# Recognizing a mixed nonpolar and charged surface on an excisionase family protein

The site on this excisionase family DNA binding protein poses a problem of mixed chemistry. Leucine and isoleucine side chains, which favor burial, lie among glutamates, arginines and a lysine, which need water or a polar partner. A binder must cover the first group without stranding the second.

Target sequence: MTNQPPSEIERLLITTDEAAQRLGIHRSTLYDLIRTNKLRTVKIGARRLVRVSALEEAITLLEEETAA

Starting design, a 94-residue minibinder: NPPPPSPRSLRRDLINAVAIILERASKKGKKAGLQAIENRRAFFRRRYGGDPALLRKAMSDMDKLEKLLIDAFNAPPDPEDPEAAAKAKKKKNQ

Modelled complex:
């Protein structure tokens, strides 16, 4: 039984690939956001994961920059 | 006394569990992260043991988080990650 709906974990925590996809940007642009502290991440071993709440904060910040 | 277990309380407890587990895994490594998962499984059994549907959901979520942690610790560095590039340079310069 592998066709289960997404878990709450999958709704709270995503990869950097998924984060870039949701923002509609290239991976290199996503890593620029991380480098400039515009997107918070957590590093687990050699990989980064993104909490969806941090993605929402980054979207709000970017919207504020364009509205100015 | 906290209110009875509910879908809303489970959602809050899962958000808190993710935060604690990620912090432990990030700061103290794989063993600490997996131990934090076990501690959260025990917490969910105690709080949600009287509601099999909520308990099953909590345990399924901990299983998925455990898989995510193990996969992250086993994965190679992402070459676009600036921290990974800096570590590679440091290793070669030893």
């Amino acid at each position: 039984m592998t066709n289960q709906p997404p878990s709450e974990i999958e709704r709270l925590l995503i990869t950097t690939d998924e984060a870039a996809q949701r923002l509609g940007i290239h991976r290199s642009t996503l890593y620029d956001l991380i480098r400039t502290n515009k997107l918070r991440t957590v590093k687990i071993g050699a990989r980064r994961l993104v909490r969806v709440s941090a993605l929402e904060e980054a979207i709000t910040l970017l919207e504020e920059e364009t509205a100015a | 006394n906290p209110p009875p277990p509910s879908p809303r309380s489970l959602r809050r407890d899962l958000i808190n569990a993710v935060a604690i587990i990620l912090e432990r895994a990030s700061k103290k490594g794989k063993k600490a992260g997996l131990q934090a998962i076990e501690n959260r499984r025990a917490f969910f059994r105690r709080r949600y043991g009287g509601d099999p549907a909520l308990l099953r959901k909590a345990m399924s979520d901990m299983d998925k988080l455990e898989k995510l942690l193990i996969d992250a610790f086993n994965a190679p560095p992402d070459p676009e990650d600036p921290e990974a590039a800096a570590k590679a340079k440091k290793k070669k310069n030893q």

The binder's first and third helices lie against the target segment around E8, I9 and L12 and the strand carrying I44. A loop and the fourth helix reach target R27, Y31, K43 and R48. Each design adds binder mutations to the parent, meaning the best design so far. All structures here are models, and the effects on binding are estimates that no experiment has tested.

## P77W and D78V

In the binder's loop, P77 rests on target A46, while D78 forms a salt bridge with target R27 and a hydrogen bond with Y31. Replacing both is predicted to be tolerated, without gain, so the parent stays. The new residues only graze the target. Binder E80 picks up a salt bridge to target R48, which may help offset the losses.

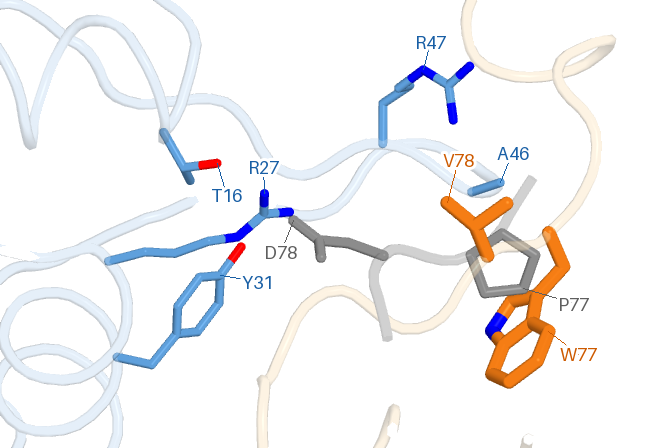
P77W and D78V near target R27, Y31, A46 and R47, with old side chains gray, new ones orange and target residues blue. Only one of the repeated predictions is pictured each time, with dashes for its possible hydrogen bonds; some don't hold up in repeat predictions, and the text doesn't count them.

## D61R, K64N and A72L

Along the third helix, D61 hydrogen-bonds to the backbone of target E8, K64 touches target S7, and A72 meets target I44. The design is far inferior by the score and is dropped. R61 trades the hydrogen bond for a salt bridge with target E8, N64 makes little contact, and L72 reaches target I44, R47 and L49. Binder I15 loses target L12, suggesting that the larger side chains disturb the seating of the helices.

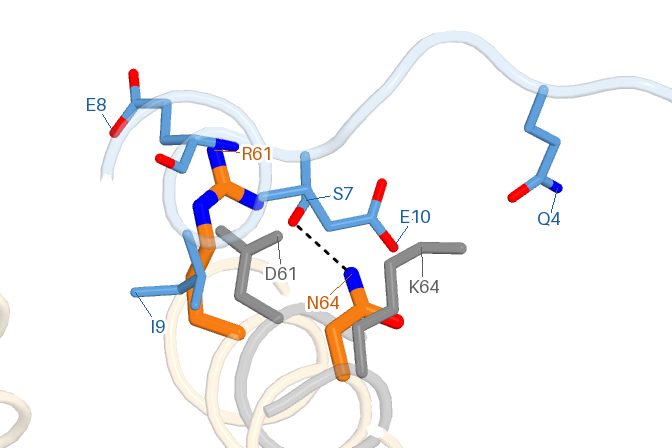
D61R and K64N beside target S7, E8, I9 and E10.

## S26A and K64V

Binder S26 hydrogen-bonds to the backbone of target K43, and K64 lies against target S7. The computed effect is neutral, and neither mutation is kept. Alanine cannot make the hydrogen bond, while V64 adds contact with target I9. A small loss and a small gain may cancel, or both may matter little.

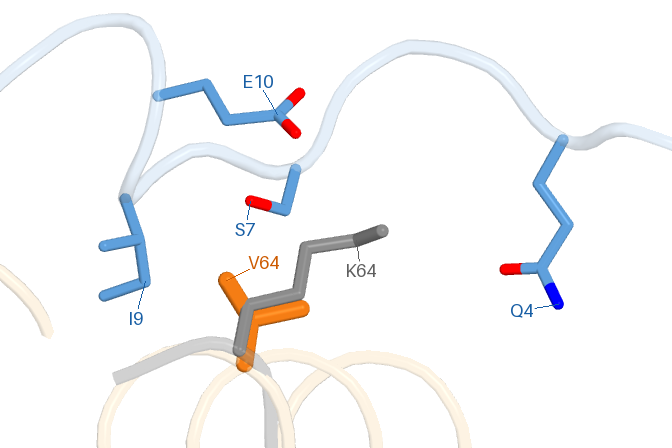
K64V with target Q4, S7, I9 and E10.

## P77N and D78I

These mutations replace the proline on target A46 and the aspartate that engages target R27 and Y31. Predicted binding is essentially unchanged, and the parent is retained. Both new residues merely brush target A46. With two such replacements tolerated, the polar contacts of D78 appear dispensable in this parent.

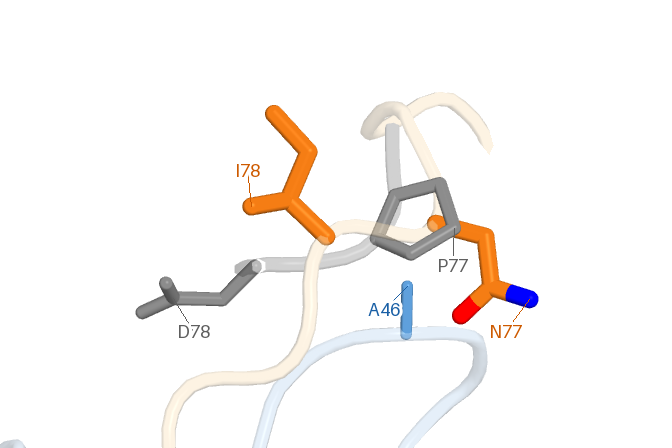
P77N and D78I near target A46, with the old binder laid onto the new pose.

## L65M, P76W and D78L

Binder L65 sits on target I9, P76 makes a backbone hydrogen bond to target R47, and D78 pairs with target R27. This combination is predicted to be severely damaging and is discarded. Modeling yields no reliable pose, so contacts cannot explain the result. Since other nonpolar residues are tolerated at 78, suspicion falls more on L65M or on P76W, which removes a proline that may shape the loop.

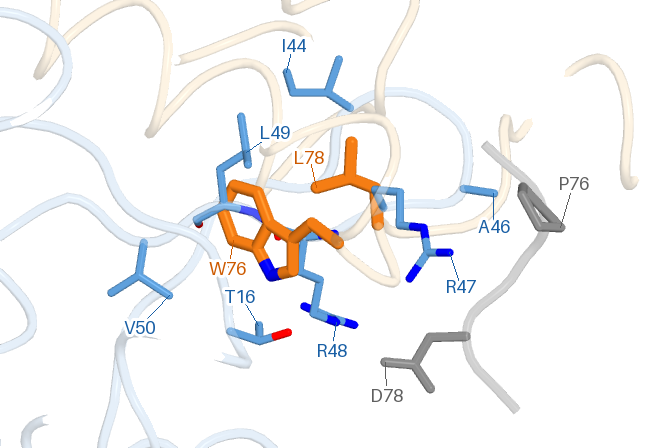
P76W and D78L near target I44, A46, R47 and R48, with the variant laid onto the parent's pose.

## R11Y, L22N and D61Y

Binder R11 and D61 both engage target E8, and L22 covers target L13, V42, I44 and R51. The variant is expected to be a weaker binder, so the parent stands. Both tyrosines touch target I9, and Y61 hydrogen-bonds to the backbone of target E10, but binder L65 loses its contact with that isoleucine. N22 places a polar amide against nonpolar residues, a plausible cost among several.

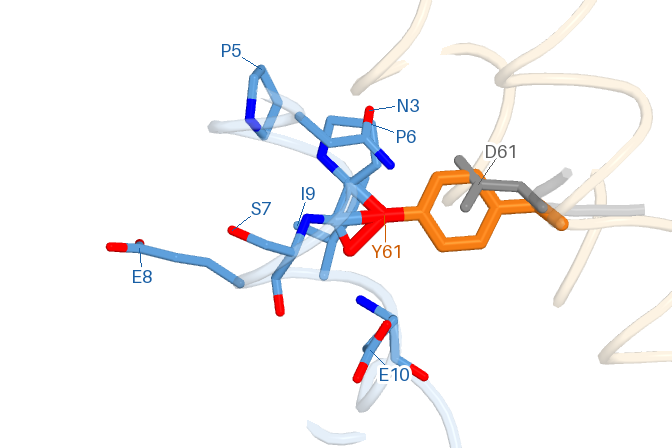
D61Y along the target segment that includes S7, E8, I9 and E10.

## R11E, D61R and K64A

In the parent, binder R11 forms a salt bridge with target E8, D61 binds that residue's backbone, and K64 contacts target S7. The mutations are computed to be unfavorable and are not adopted. E11 has no stable partner, and A64 touches target I9. R61 takes over the salt bridge but approaches the target's own R11, where repulsion may erode the benefit.

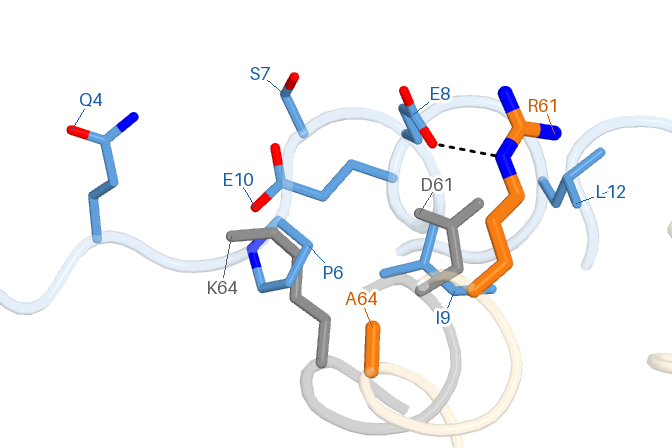
D61R and K64A with target S7, E8, I9, E10 and L12.

## V18E and L65F

Binder V18 lightly touches target I9 and L12, while L65 packs against target I9. By the score the design is inferior, and it is set aside. E18 gains a salt bridge with target R51, but F65 shifts to target L13, and binder I15 loses target L12. A charge and a bulky ring may fit poorly in this aliphatic patch, though their effects cannot be separated.

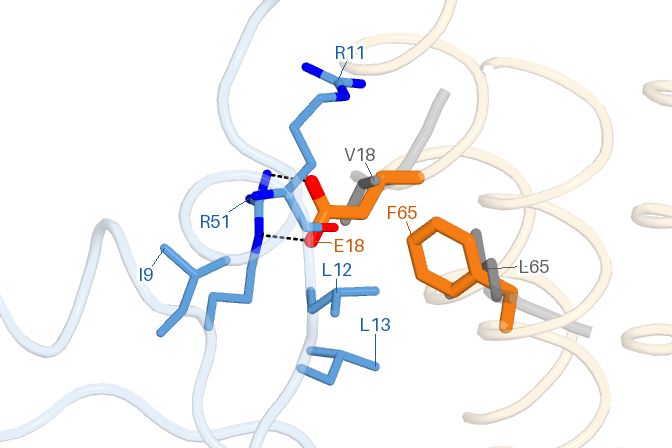
V18E and L65F among target I9, L12, L13 and R51.

## A19V, D61F and E80S

Binder A19 lies at the fringe of target R51, D61 binds the backbone of target E8, and E80 contacts target R27 and Y31. Together the mutations are predicted to make little difference, leaving the parent in place. V19 remains peripheral, and S80 keeps only target Y31. F61 spreads over target E8, I9 and L12, perhaps compensating for the lost polar interactions.

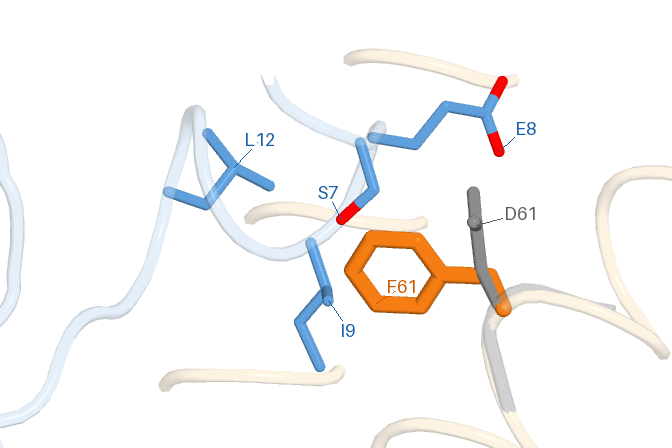
D61F against target S7, E8, I9 and L12.

## I15D, S26G and L69Y

Here I15 covers target L12, S26 binds the backbone of target K43, and L69 rests on target I44. Weaker binding is expected, and the design is rejected. D15 and Y69 keep the same partners, while G26 loses the hydrogen bond. Likely costs include shielding a carboxylate from water against a leucine and placing flexible glycine in a helix.

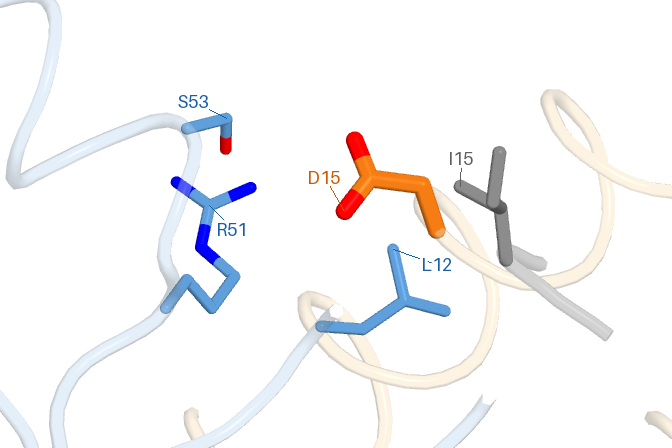
I15D near target L12, R51 and S53.

## K64V and E80Y

Binder K64 touches target S7, and E80 forms a salt bridge with target R27 while leaning on Y31. The pair is predicted to be advantageous and gives the new parent. V64 contacts target I9, and Y80 lies across target R27, S28 and Y31. A tyrosine ring offers a broad face to both arginine and aromatic side chains. Because K64V was neutral alongside S26A, Y80 is the likelier contributor, although neither is tested alone.

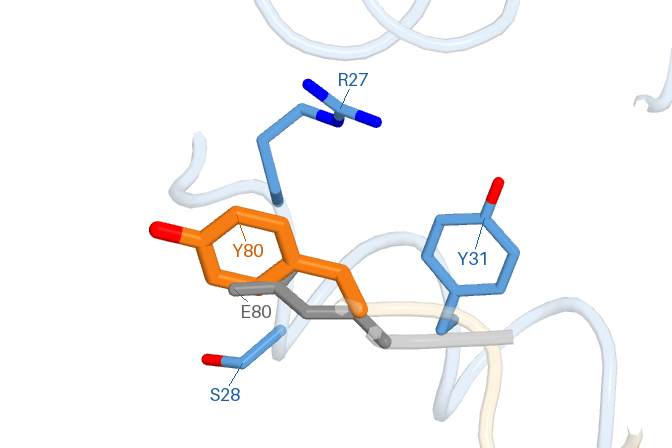
E80Y with target R27, S28 and Y31.

## A19E, D61N and A84E

In this parent, A19 scarcely reaches target R51, D61 packs against target I9, and A84 has no consistent partner. The design is superior by the score, and all three mutations are carried forward. E19 forms a salt bridge with target R51, and E84 forms another with target K43 while touching A46. N61 hydrogen-bonds to the backbone of target E8 and I9. Its neutral amide can donate to carbonyls without repelling nearby glutamates, so each mutation plausibly contributes.

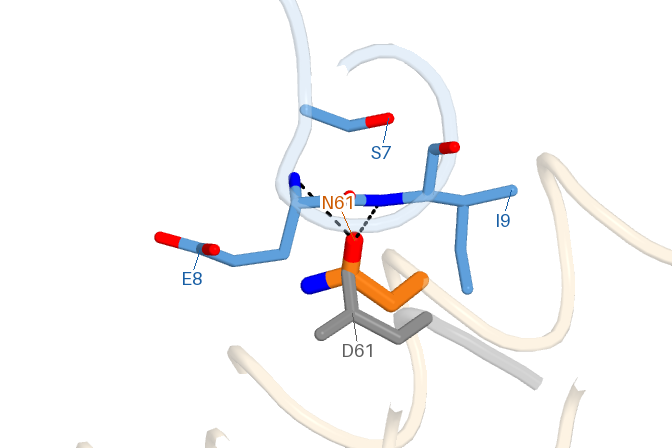
D61N beside target S7, E8 and I9.

## L22Y and F73L

Binder L22 now contacts target L13 and R51, and F73 covers target I44 and G45. The result is computed to be strongly unfavorable, so the parent is kept. Y22 exchanges target R51 for V42, and L73 loses target G45. The tyrosine may be too large for its place, or the leucine may cover too little of the strand.

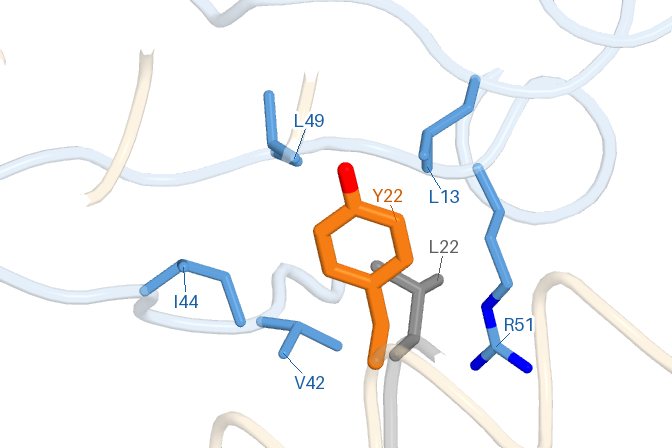
L22Y among target L13, V42, I44, L49 and R51.

## E19D and L22F

Both E19 and L22 contact target R51, and the leucine also meets target L13. The variant is expected to be a much weaker binder and goes no further. D19 preserves the salt bridge but not the packing. F22 touches target L13, V42, I44 and L49, yet binder L69 loses target I44. The ring may displace its neighbors instead of filling empty space, although the shorter acid could share the blame.

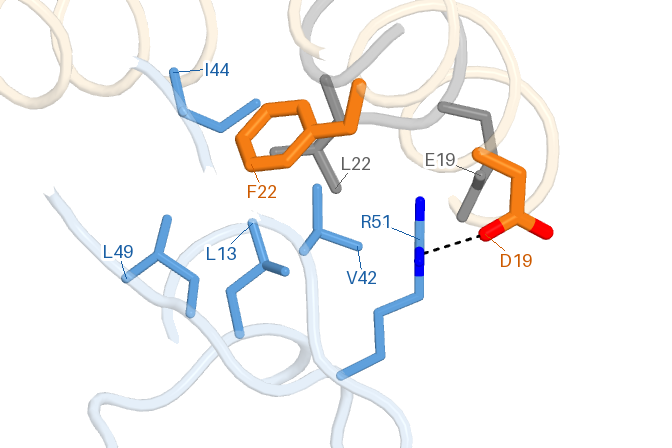
E19D and L22F with target L13, V42, I44, L49 and R51.

## L68I and F73L

Binder L68 rests on target L13, and F73 on target I44 and G45. These mutations are predicted to be tolerated but bring no advantage, and neither is retained. I68 moves to target L49, while L73 keeps target I44. Since F73L passes here, L22Y becomes the likelier cause of the earlier large loss.

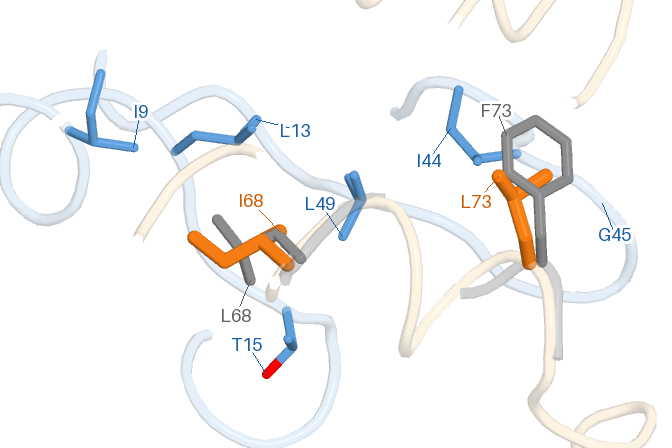
L68I and F73L near target L13, I44, G45 and L49.

## F73Y and D78P

Binder F73 covers target I44 and G45, while D78 engages target R27, Y31 and R47. The design proves far inferior by the score and is abandoned. Y73 keeps the same partners, P78 makes only glancing contact, and binder Y80 loses target S28. Losing D78 was tolerated in the starting design, so proline's backbone constraint or burial of the tyrosine hydroxyl may be the better explanation.

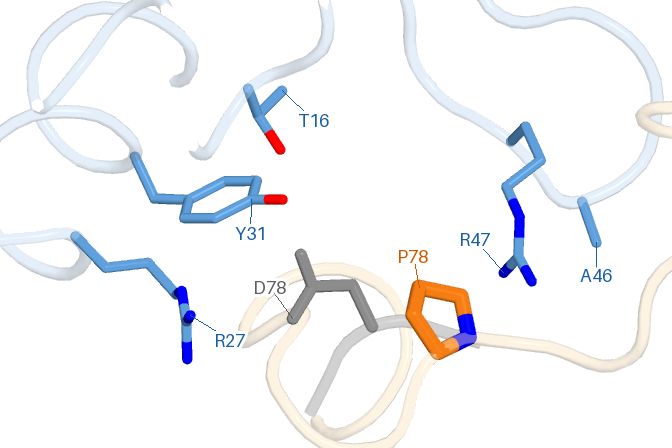
D78P near target R27, Y31, A46 and R47.

## V18I and M62I

Binder V18 skims target I9, L12 and L13, and M62 only just reaches target I9. The computed outcome is level with the parent, which remains. I18 packs against all three residues, but I62 has no lasting contact and binder L22 loses target R51. The contacts seem to be redistributed with no net benefit.

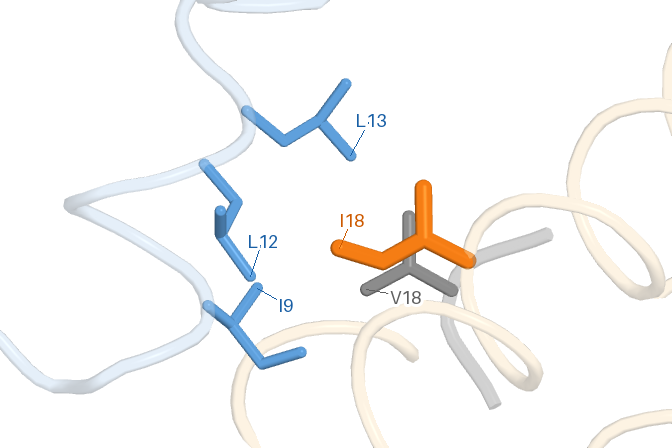
V18I against target I9, L12 and L13.

## The resulting design

The best design carries A19E, D61N, K64V, E80Y and A84E. It is far superior to the start by the score, and its interface is predicted with confidence.

Final sequence: NPPPPSPRSLRRDLINAVEIILERASKKGKKAGLQAIENRRAFFRRRYGGDPALLRKAMSNMDVLEKLLIDAFNAPPDPYDPEEAAKAKKKKNQ

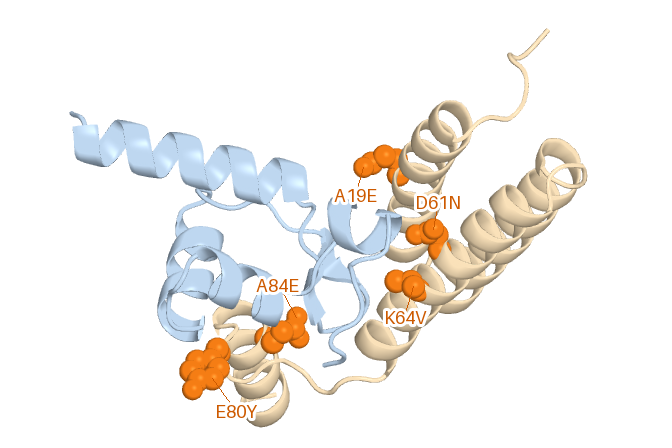
The final complex, with the target pale blue, the binder pale orange and side chains that differ from the start as orange spheres.

## What the target asks of a binder

The predictions favor a mostly aliphatic center: binder I15 on target L12, L22 and L68 on target L13, V64 and L65 on target I9, and L69 and A72 on target I44, with phenylalanine or leucine at 73. Around it they favor glutamates at 19 and 84 for target R51 and K43, asparagine at 61 for the backbone of target E8 and I9, and tyrosine at 80 across target R27, S28 and Y31. Binder positions 77 and 78 appear more permissive.

The predictions disfavor aromatic or polar replacements for L22, acids at 15 and 18, arginine at 61, changes to L65 or P76, and F73Y combined with D78P. These mutations are all tested in combination, so individual blame remains an inference. Overall, the models favor keeping the close nonpolar fit and adding matched partners at its rim, since extra contacts or a new salt bridge do not by themselves ensure stronger predicted binding.